The target is a peptidoglycan binding-like domain-containing protein from Campylobacterales.

Target sequence: MKQREAKVSFQALSMGESGTMVYIVQKILNTIGYELKEDGIFSFKTQKAVKEFQETKDTLLVDGIVGYKTMKAIDEMSSISQIDK

Starting antibody Fv, numbered sequentially along each chain: VH: QVQLVQSGAEVKKPGASVKVSCKASGYTFTSYIISWVRQAPGQGIEWMGWIIPESGVPNYAQKVQGRVTMTTDRSTSTAYMDLRSLRSDDTAVYYCARQPKIRLDDDDDKPPMMVWGQGTTVTVSS VL: DVVMTQSPLSLPVTLGQPASISCRSSQSLLYRDGNSELNWFQQRPGQSPRRLIYKVSNRESGVPDRFSGSGSGTDFTLKISRVEAEDVGFYYCMQSRGLRLTFGGGTKVEIK

Predicted structure:
């Protein structure tokens, strides 16, 4: 289940973590053009992709950490082509 | 053989729209990204954006954000670029290009060759 | 976005003489593995662009050895050791890492 909670309850994802939320982040990054292994392990490659994504947004800190703002920005970009008619 | 074949030249008036097609053959369409660029007469190459055929997700250059829509039709292996509210400075040759997905591991020494369509001349004049 | 700045914008050269084109990025393209996704393209008059050099210094198949690329970090150079008439056209650097492609402004090479 995708957790889309207010910033107060969002658990940031960073290097060294693993689990379903890391897997979801990897899948979403792949929908916008990255080629990550969807293994649910937040490795150096996942961190590098997050940093490179953060560099494209003026409002994001380039820290390689998927916090609320970064997650929201990734989700918004992946949703553009999937708007219902 | 990998091939990208684009639709023919277009002449448009300011305020109109143009939709350029790019039919791909000779490879698995969903395994690569389709980029769109343009080149105004006597000027350099300007990246307009790309689309990921597998997901349908586009990524547009800031300069054309809001005026461009990129789509694909996976059943015909065709990409489309629709540019709206045309202005005279949109006069250019428009290219589609096949490129690899974004890789973050550099162990693979040679990226696949970037294949270009033949170009589509779009002329915007009153 | 990464900004790619080329110089010179126009490069008149004498046949048989060397030519050098500079490309500078607004951000380092150097990664800890030593690789950079910096490419050079040639566009002859009336043709689509073609890749000459990938990953800074690697020649594409069929590209003459008079073309060479070098550099690292933010500064990159394309050299033509002896310019031939067929080398006339536009040359572009391009970075291809991340979500966006970024081209340099181009360098027009022409024979004096």
């Amino acid at each position: 289940m995708k957790q889309r909670e207010a910033k107060v309850s969002f658990q940031a994802l960073s290097m060294g973590e693993s689990g379903t939320m890391v897997y979801i982040v990897q899948k979403i990054l792949n929908t916008i053009g990255y080629e990550l292994k969807e293994d649910g392990i937040f490795s150096f490659k996942t961190q590098k992709a997050v940093k490179e994504f953060q560099e494209t947004k003026d409002t994001l800190l380039v820290d390689g950490i998927v916090g609320y703002k970064t997650m929201k920005a990734i989700d918004e970009m992946s949703s553009i082509s999937q708007i219902d008619k | 053989q990998v091939q990208l074949v684009q639709s023919g030249a277009e002449v448009k008036k300011p305020g109109a729209s143009v939709k350029v097609s790019c039919k791909a053959s000779g490879y698995t369409f969903t395994s690569y990204i389709i980029s769109w660029v343009r080149q105004a007469p006597g000027q350099g190459i300007e990246w307009m954006g790309w689309i990921i055929p597998e997901s349908g997700v586009p990524n547009y250059a800031q300069k054309v954000q809001g005026r461009v829509t990129m789509t694909t039709d996976r059943s015909t292996s065709t990409a489309y670029m629709d540019l709206r509210s045309l202005r005279s400075d949109d006069t250019a040759v428009y290219y589609c290009a096949r490129q690899p997905k974004i890789r973050l591991d550099d162990d693979d020494d040679k990226p696949p060759m970037m294949v270009w369509g033949q170009g589509t001349t779009v002329t915007v004049s009153s | 976005d990464v900004v790619m700045t080329q110089s010179p914008l126009s490069l008149p050269v004498t046949l048989g003489q060397p030519a050098s084109i500079s490309c500078r990025s607004s951000q380092s393209l150097l990664y800890r593995d030593g690789n950079s996704e910096l490419n050079w393209f040639q566009q002859r008059p009336g043709q689509s662009p073609r890749r000459l050099i990938y990953k800074v210094s690697n020649r594409e198949s069929g590209v003459p050895d008079r073309f060479s690329g070098s550099g690292s970090g933010t500064d990159f150079t394309l050299k033509i050791s002896r310019v031939e008439a067929e080398d006339v056209g536009f040359y572009y650097c391009m970075q291809s890492r991340g979500l966006r492609l970024t081209f340099g402004g181009g360098t027009k090479v022409e024979i004096k």

All structures and binding outcomes here are computed, and none has been measured.

The light R32Y mutant is predicted to bind more strongly than the starting design. Light Arg32, in CDR-L1, rests against the target's Phe44. Tyrosine keeps that contact and also reaches Lys48 on a target helix. A neutral ring can lie along the hydrocarbon stem of a lysine without the repulsion an arginine would bring, which may explain the gain. This mutant becomes the parent, the design on which further changes are made.

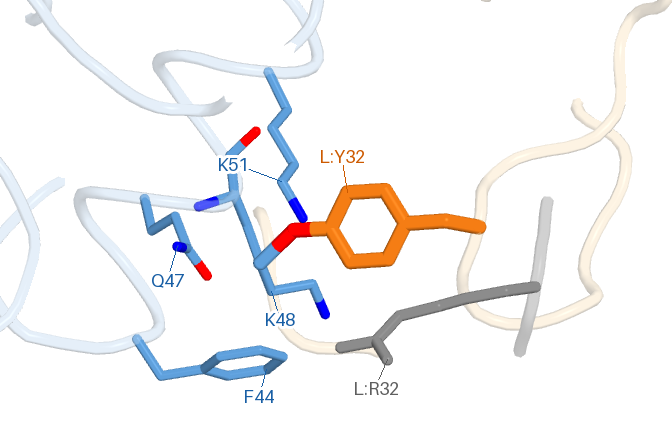
Light R32Y near target Phe44, Gln47, Lys48 and Lys51, with the old binder laid onto the new pose, the old side chain in gray, the new one in orange and target residues in blue. Only one of the repeated predictions is pictured each time, with dashes for its possible hydrogen bonds; the description keeps to bonds found in a majority of the models.

For heavy L104E, the prediction is that it binds the target far worse than the parent. Heavy Leu104, in CDR-H3, nestles among the target's Tyr34, Leu36, Lys48 and Ala49. With glutamate there, the complex cannot be modelled reliably. The nearby lysine might seem to invite an acid, but the site is largely nonpolar, and burying a carboxylate in it probably costs more than a charge pair could repay. The parent keeps leucine.

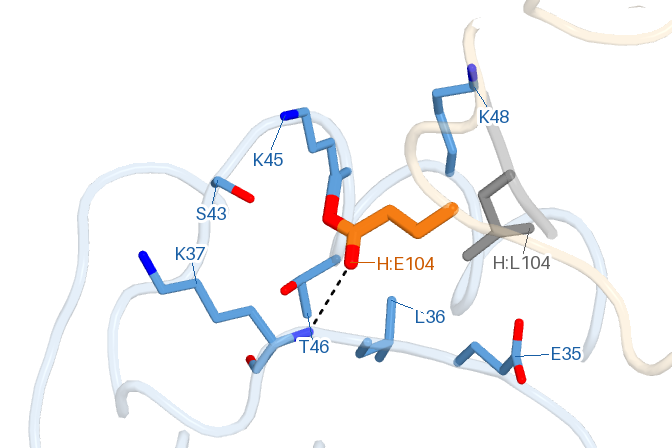
Heavy L104E with target Glu35, Leu36, Lys45 and Lys48.

The expected outcome of heavy L104Y with light L99Y is a large loss of binding. Both leucines fill nonpolar sites in the parent: heavy Leu104 the one just described, and light Leu99, in CDR-L3, a patch formed by the target's Ile32, Tyr34, Phe53 and Met77. The double mutant has no dependable binding pose. Tyrosine is longer, more rigid and polar at its tip, so it may fit poorly at either site or both. Neither change is kept.

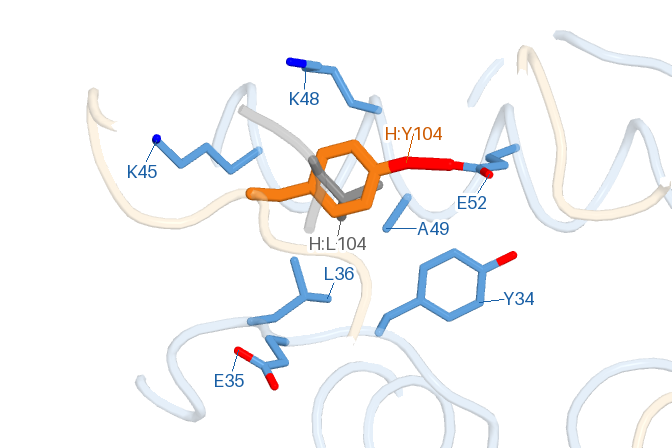
Heavy L104Y with target Tyr34, Leu36, Lys48, Ala49 and Glu52.

The mutant with heavy I52V and light Y31N is predicted to bind much more strongly. Heavy Ile52, in CDR-H2, touches the target's Ile32 and Gly33. The shorter valine keeps Ile32, while heavy Ile33 of CDR-H1 takes over at Gly33. In CDR-L1, light Tyr31 hydrogen-bonds to the target's Glu52, which asparagine only grazes. Smaller side chains may let the surfaces settle together better, but the contacts do not really explain so large a gain, and neither change can be credited alone. Both enter the parent.

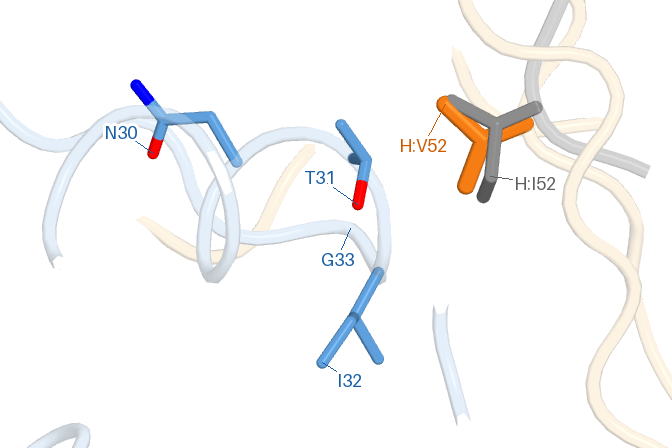
Heavy I52V with target Asn30, Thr31, Ile32 and Gly33.

Heavy S55D is predicted to bind the target far worse. Heavy Ser55, in CDR-H2, sits against the target's Thr31 near the end of a helix and hydrogen-bonds to its backbone. The aspartate mutant yields no trustworthy complex. A serine hydroxyl can donate a hydrogen bond to a backbone carbonyl, whereas a charged aspartate cannot and would be repelled by it, which is a plausible reason for the loss. Serine stays.

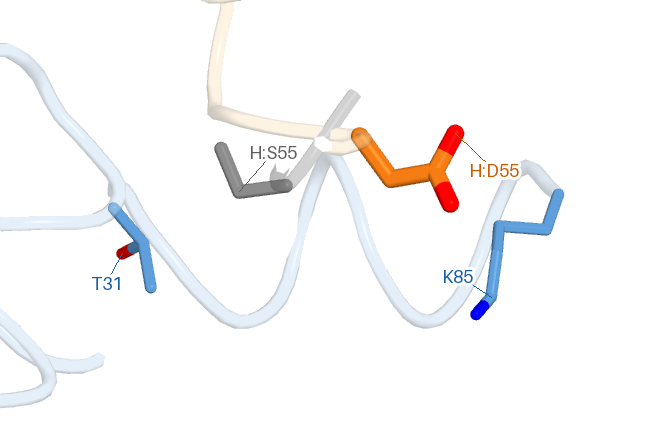
Heavy S55D with target Thr31 and Lys85.

The computed outcome of heavy K101R with light R100Q is a loss of binding. Heavy Lys101, in CDR-H3, lies against the target's Glu35, while arginine hydrogen-bonds to the backbone of Asn30 and Tyr34. Light position 100, in CDR-L3, has no lasting contact with the target as either residue, yet its neighbour, light Leu99, loses hold of the target's Phe53. A shift in that loop may outweigh the new hydrogen bonds, though the two changes cannot be separated here. The parent is unchanged.

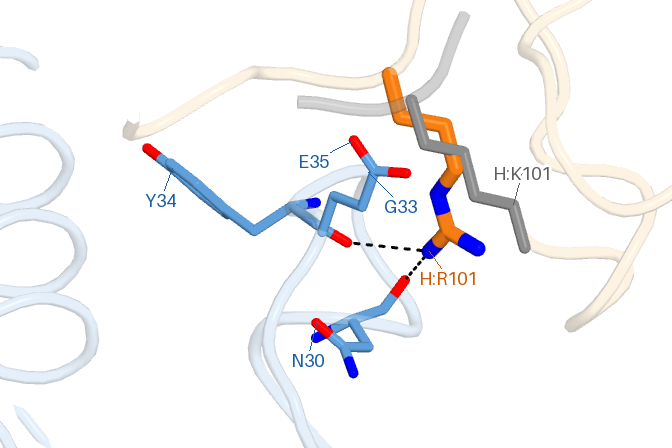
Heavy K101R with target Asn30, Gly33, Tyr34 and Glu35.

The mutant combining heavy K101R and light G98I is expected to bind much less strongly. In the parent, heavy Lys101 meets the target's Glu35, and light Gly98, in CDR-L3, just brushes Glu52. No reliable pose emerges for the mutant, so its contacts cannot be read. A branched side chain in place of glycine could crowd the target helix or strain the loop carrying light Leu99, but this pair does not establish that. Both changes are dropped.

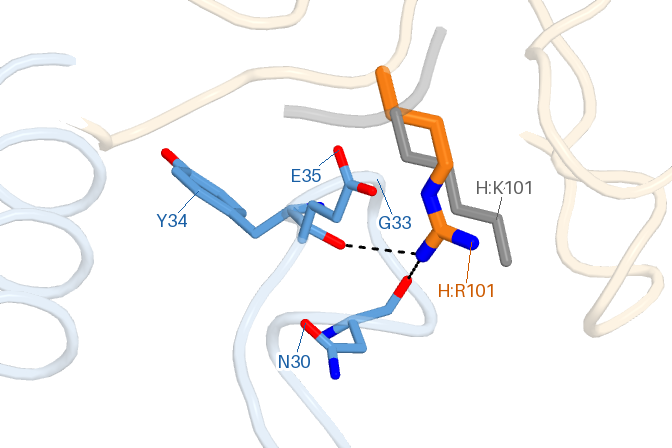
Heavy K101R with target Asn30, Gly33, Tyr34 and Glu35.

For heavy V52S with light L99V, the prediction is much weaker binding. Heavy Val52 covers the target's Ile32, and light Leu99 now spans Tyr34, Phe53, Thr56 and Met77. The mutant cannot be placed on the target with confidence. Both changes remove nonpolar surface: serine offers little to an isoleucine, and valine may be too short to reach across the leucine's patch. The parent keeps both residues.

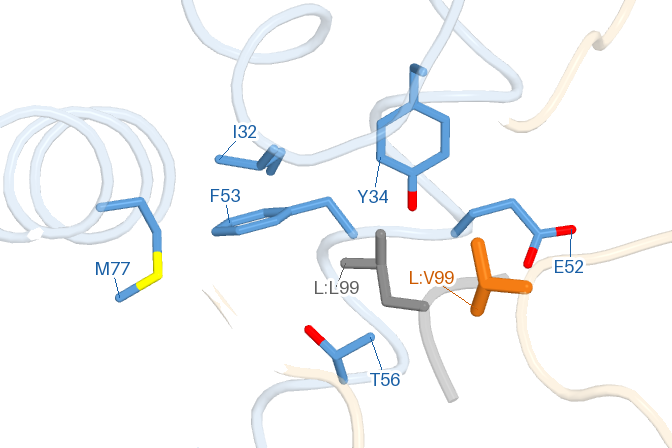
Light L99V with target Ile32, Tyr34, Phe53, Thr56 and Met77.

The predicted outcome of light G98N is a large loss of binding. Where light Gly98 only skims the target's Glu52, asparagine presses against Thr56, and light Leu99 loses Phe53. Since this change is made alone, the loss belongs to position 98. Glycine probably supplies the clearance or backbone shape that lets the adjacent leucine seat fully, and it is retained.

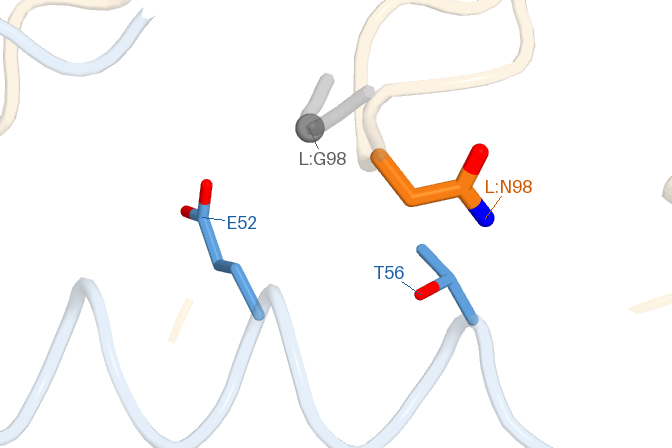
Light G98N with target Glu52 and Thr56.

The mutant with light D33Y and light G98Y is predicted to bind far less strongly. Light Asp33, in CDR-L1, forms a salt bridge with the target's Lys48, which tyrosine replaces with a hydrogen bond. Light Tyr98 leans on Glu55, and the target's Glu52 gains a contact with heavy Leu104 and a salt bridge with light Arg97. Despite these additions, light Leu99 again loses Phe53. This fits the idea that a side chain at 98 unseats the leucine, although the change at 33 may contribute. Neither is carried forward.

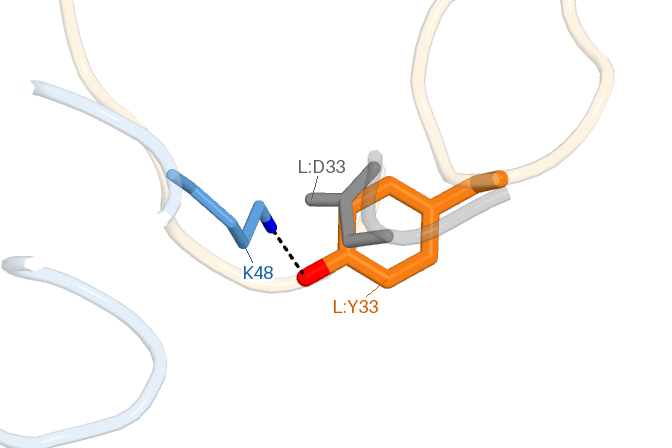
Light D33Y with target Lys48.

Heavy S55G with light G98E is expected to bind the target far worse. Glycine at heavy 55 removes the hydroxyl available to the backbone of the target's Thr31. Glutamate at light 98 puts both bulk and negative charge beside the target's Glu52. The modelled complex is too uncertain to interpret, and either change could be responsible. The parent stands.

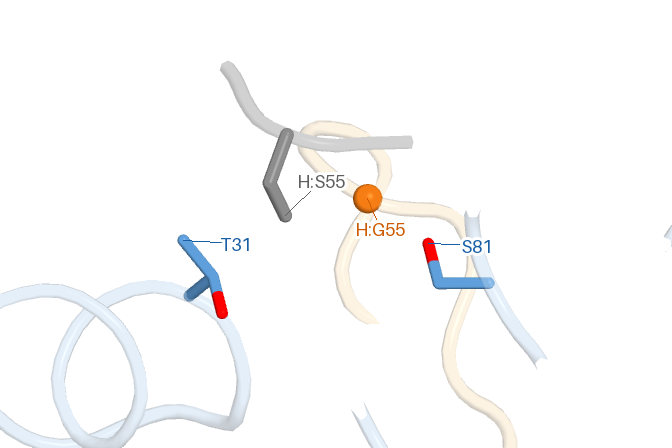
Heavy S55G with target Thr31 and Ser81.

The modelled outcome of heavy I33V with heavy L104I is a large loss of binding. Heavy Ile33 touches the target's Gly33, which valine no longer reaches steadily. Heavy Leu104 contacts Tyr34, Lys48 and Ala49; isoleucine keeps Lys48 and Ala49 but trades Tyr34 for Leu36 and Lys45. Heavy Pro58 picks up the target's Gln82, while light Leu99 loses Phe53. Both changes are conservative, so the result suggests that side-chain shape matters here as well as hydrophobicity. Both are discarded.

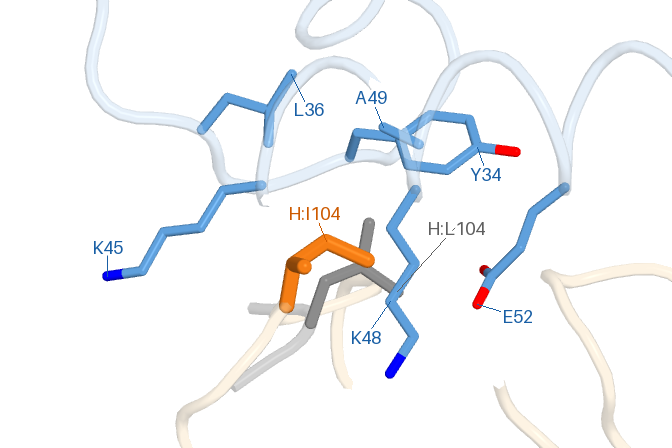
Heavy L104I with target Tyr34, Leu36, Lys45, Lys48 and Ala49.

The mutant with heavy K101R and light D33S is predicted to bind more strongly. Heavy Arg101 keeps the lysine's contact with the target's Glu35 and adds hydrogen bonds to the backbone of Asn30 and Tyr34, a job well suited to its broad guanidinium group. Light Ser33 gives up the aspartate's salt bridge and hardly meets Lys48. Light Tyr32 gains a backbone hydrogen bond to Glu52 and a contact with Val62, and heavy Leu104 also reaches Glu52. Heavy Asn59 leaves Met77, and light Arg97 loses a salt bridge to Glu55.

Since K101R also appears in mutants predicted to be weaker, the gain can only be assigned to the pair. The smaller serine may give CDR-L1 room to settle against the target. Both changes join the parent.

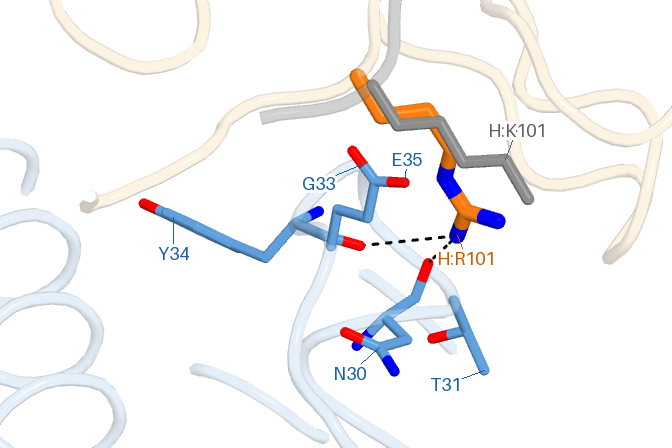
Heavy K101R with target Asn30, Thr31, Gly33, Tyr34 and Glu35.

For heavy S55F with heavy G56K, the prediction is that it binds the target worse. Phenylalanine at 55 lies across the target's Asn30 and Thr31 but cannot make the serine's hydrogen bond. Position 56, also in CDR-H2, makes no steady contact as glycine or lysine. Heavy Arg101 loses its bond to the Asn30 backbone as well. The added nonpolar contact seems a poor exchange for these bonds, and replacing glycine may also disturb the loop. The parent is kept.

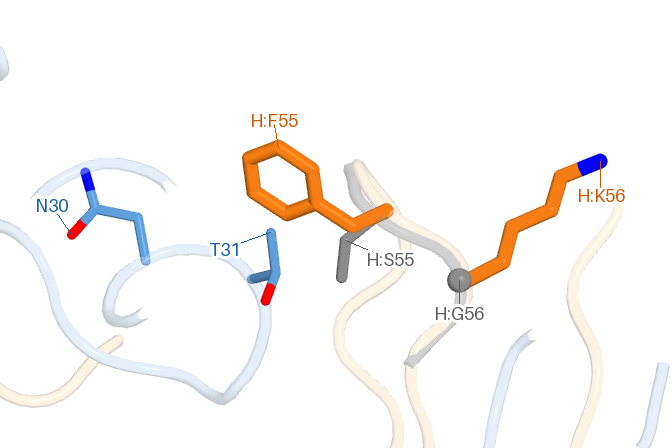
Heavy S55F and heavy G56K with target Asn30 and Thr31.

The expected outcome of light N31Y with light L99N is a large loss of binding. The tyrosine restored at 31 does not recover its original bond to the target's Glu52 and only grazes Glu55. Asparagine at 99 abandons the patch of Tyr34, Phe53, Thr56 and Met77, as might be expected of a short polar side chain. Light Tyr32 also loses its contact with Glu52 and its hydrogen bonds to Glu52 and Glu55. New contacts from heavy Trp50 to Ile32, heavy Asn59 to Met77 and light Gly98 to Glu52 apparently do not compensate. Neither change is adopted.

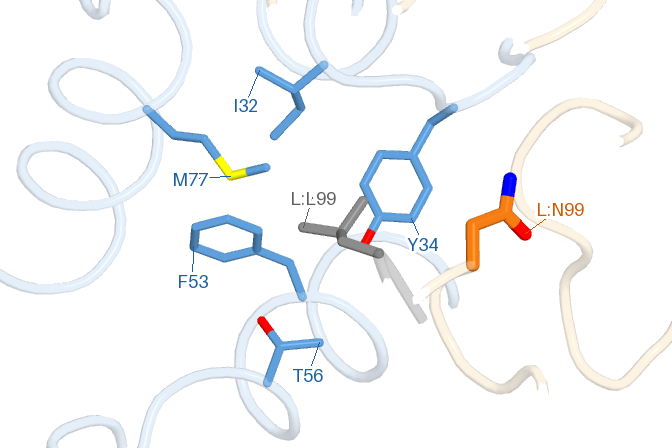
Light L99N with target Ile32, Tyr34, Phe53, Thr56 and Met77.

The mutant with heavy V57T and light L99P is expected to bind much less strongly. Heavy Val57, in CDR-H2, sits against the target's Thr31 and Ser78, and threonine swaps one of its methyls for a hydroxyl. Proline at light 99 lacks the leucine's reach and constrains the CDR-L3 backbone. No credible pose is found. The proline is the likelier cause, given the other mutants at 99, but it is not tested alone. Both parent residues remain.

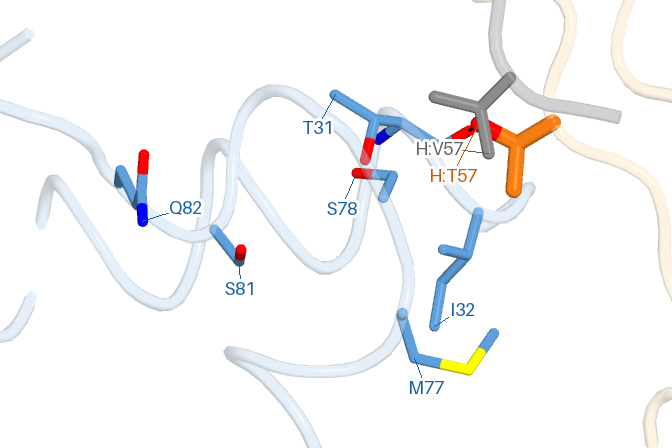
Heavy V57T with target Thr31, Ile32, Met77 and Ser78.

Heavy I102L is predicted to bind the target worse. Like isoleucine, leucine at this CDR-H3 position covers the target's Gly33 and Tyr34 and pairs backbone to backbone with Gly33 and Glu35. The differences lie elsewhere. Heavy Asp105 loses its salt bridge to Lys45, heavy Leu104 leaves Glu52, and light Tyr32 loses its backbone bond to Glu52. In return, heavy Asn59 meets Met77, light Ser33 bonds to Lys48 and light Arg97 pairs with Glu55. The local contacts do not explain the loss, though isoleucine's branching near the backbone may help hold the loop's shape. Isoleucine stays.

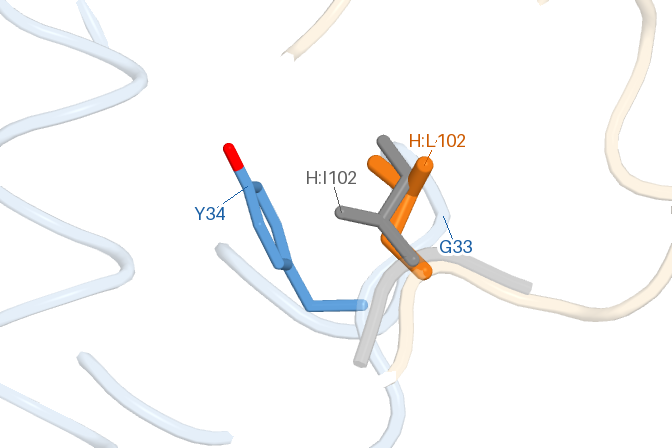
Heavy I102L with target Gly33 and Tyr34.

The computed outcome of heavy S55Q with heavy R101F is a large loss of binding. In the parent, both residues hydrogen-bond to the target backbone, heavy Ser55 at Thr31 and heavy Arg101 at Asn30 and Tyr34. Glutamine may be too long to mimic the serine, and a phenylalanine side chain has no donor at all. The mutant gives no dependable complex, and both changes are set aside.

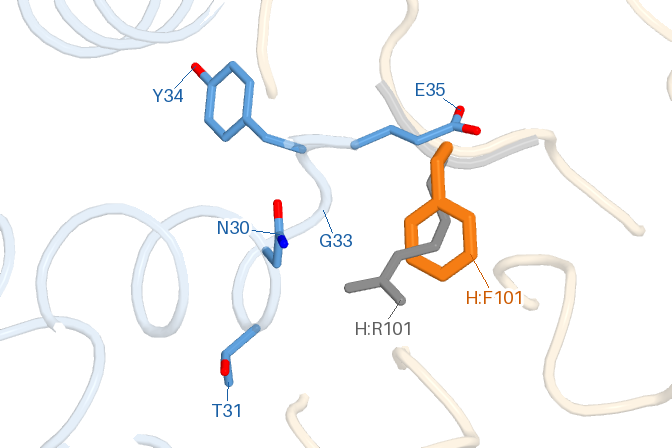
Heavy R101F with target Asn30, Thr31, Gly33, Tyr34 and Glu35.

The best design overall carries heavy I52V and K101R with light Y31N, R32Y and D33S. Its interface is modelled with confidence, and it is predicted to bind far better than the starting design.

Final sequence: VH: QVQLVQSGAEVKKPGASVKVSCKASGYTFTSYIISWVRQAPGQGIEWMGWIVPESGVPNYAQKVQGRVTMTTDRSTSTAYMDLRSLRSDDTAVYYCARQPRIRLDDDDDKPPMMVWGQGTTVTVSS VL: DVVMTQSPLSLPVTLGQPASISCRSSQSLLNYSGNSELNWFQQRPGQSPRRLIYKVSNRESGVPDRFSGSGSGTDFTLKISRVEAEDVGFYYCMQSRGLRLTFGGGTKVEIK

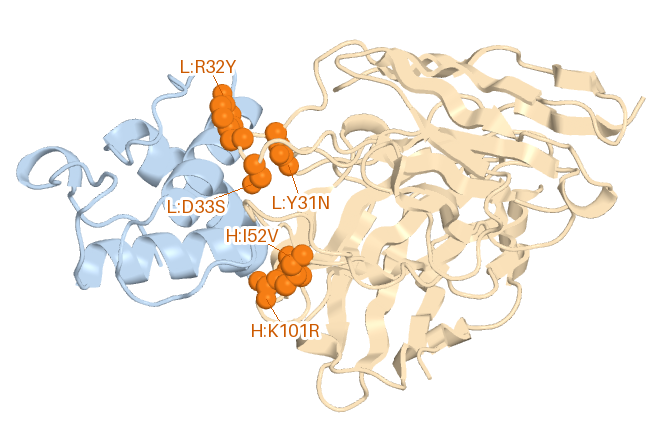
The final complex, with the target in pale blue, the binder in pale orange and side chains that differ from the start as orange spheres.

Against this target, the predictions favor leucine at two nonpolar sites: heavy 104 against Tyr34, Lys48, Ala49 and Glu52, and light 99 against Tyr34, Phe53, Thr56 and Met77. They favor glycine at light 98, apparently to keep the neighbouring leucine on Phe53. Along the target's Asn30 to Glu35 stretch, they favor backbone hydrogen bonds from a small serine at heavy 55, the main chain of heavy Ile102, and arginine at heavy 101, at least alongside light Ser33. Heavy Ile33, Val52 and Val57 supply compact nonpolar cover around these bonds.

On the target helix running from Lys45 to Thr56, the favored design lays light Tyr32 across Lys48, Lys51, Glu52 and Glu55, with smaller polar residues on either side of it. It also matches the target's charges, pairing heavy Arg103 with Glu35, heavy Asp105 with Lys45, heavy Asp106 with Lys48 and light Arg97 with Glu52, although none of these binder residues is varied.

The predictions argue against charge at heavy 104, an acid at heavy 55, a side chain at light 98, and reshaping either leucine, though much of that evidence comes from paired changes. Even a swap between isoleucine and leucine can be predicted to weaken binding, and new contacts do not appear to make up for light Leu99 leaving Phe53.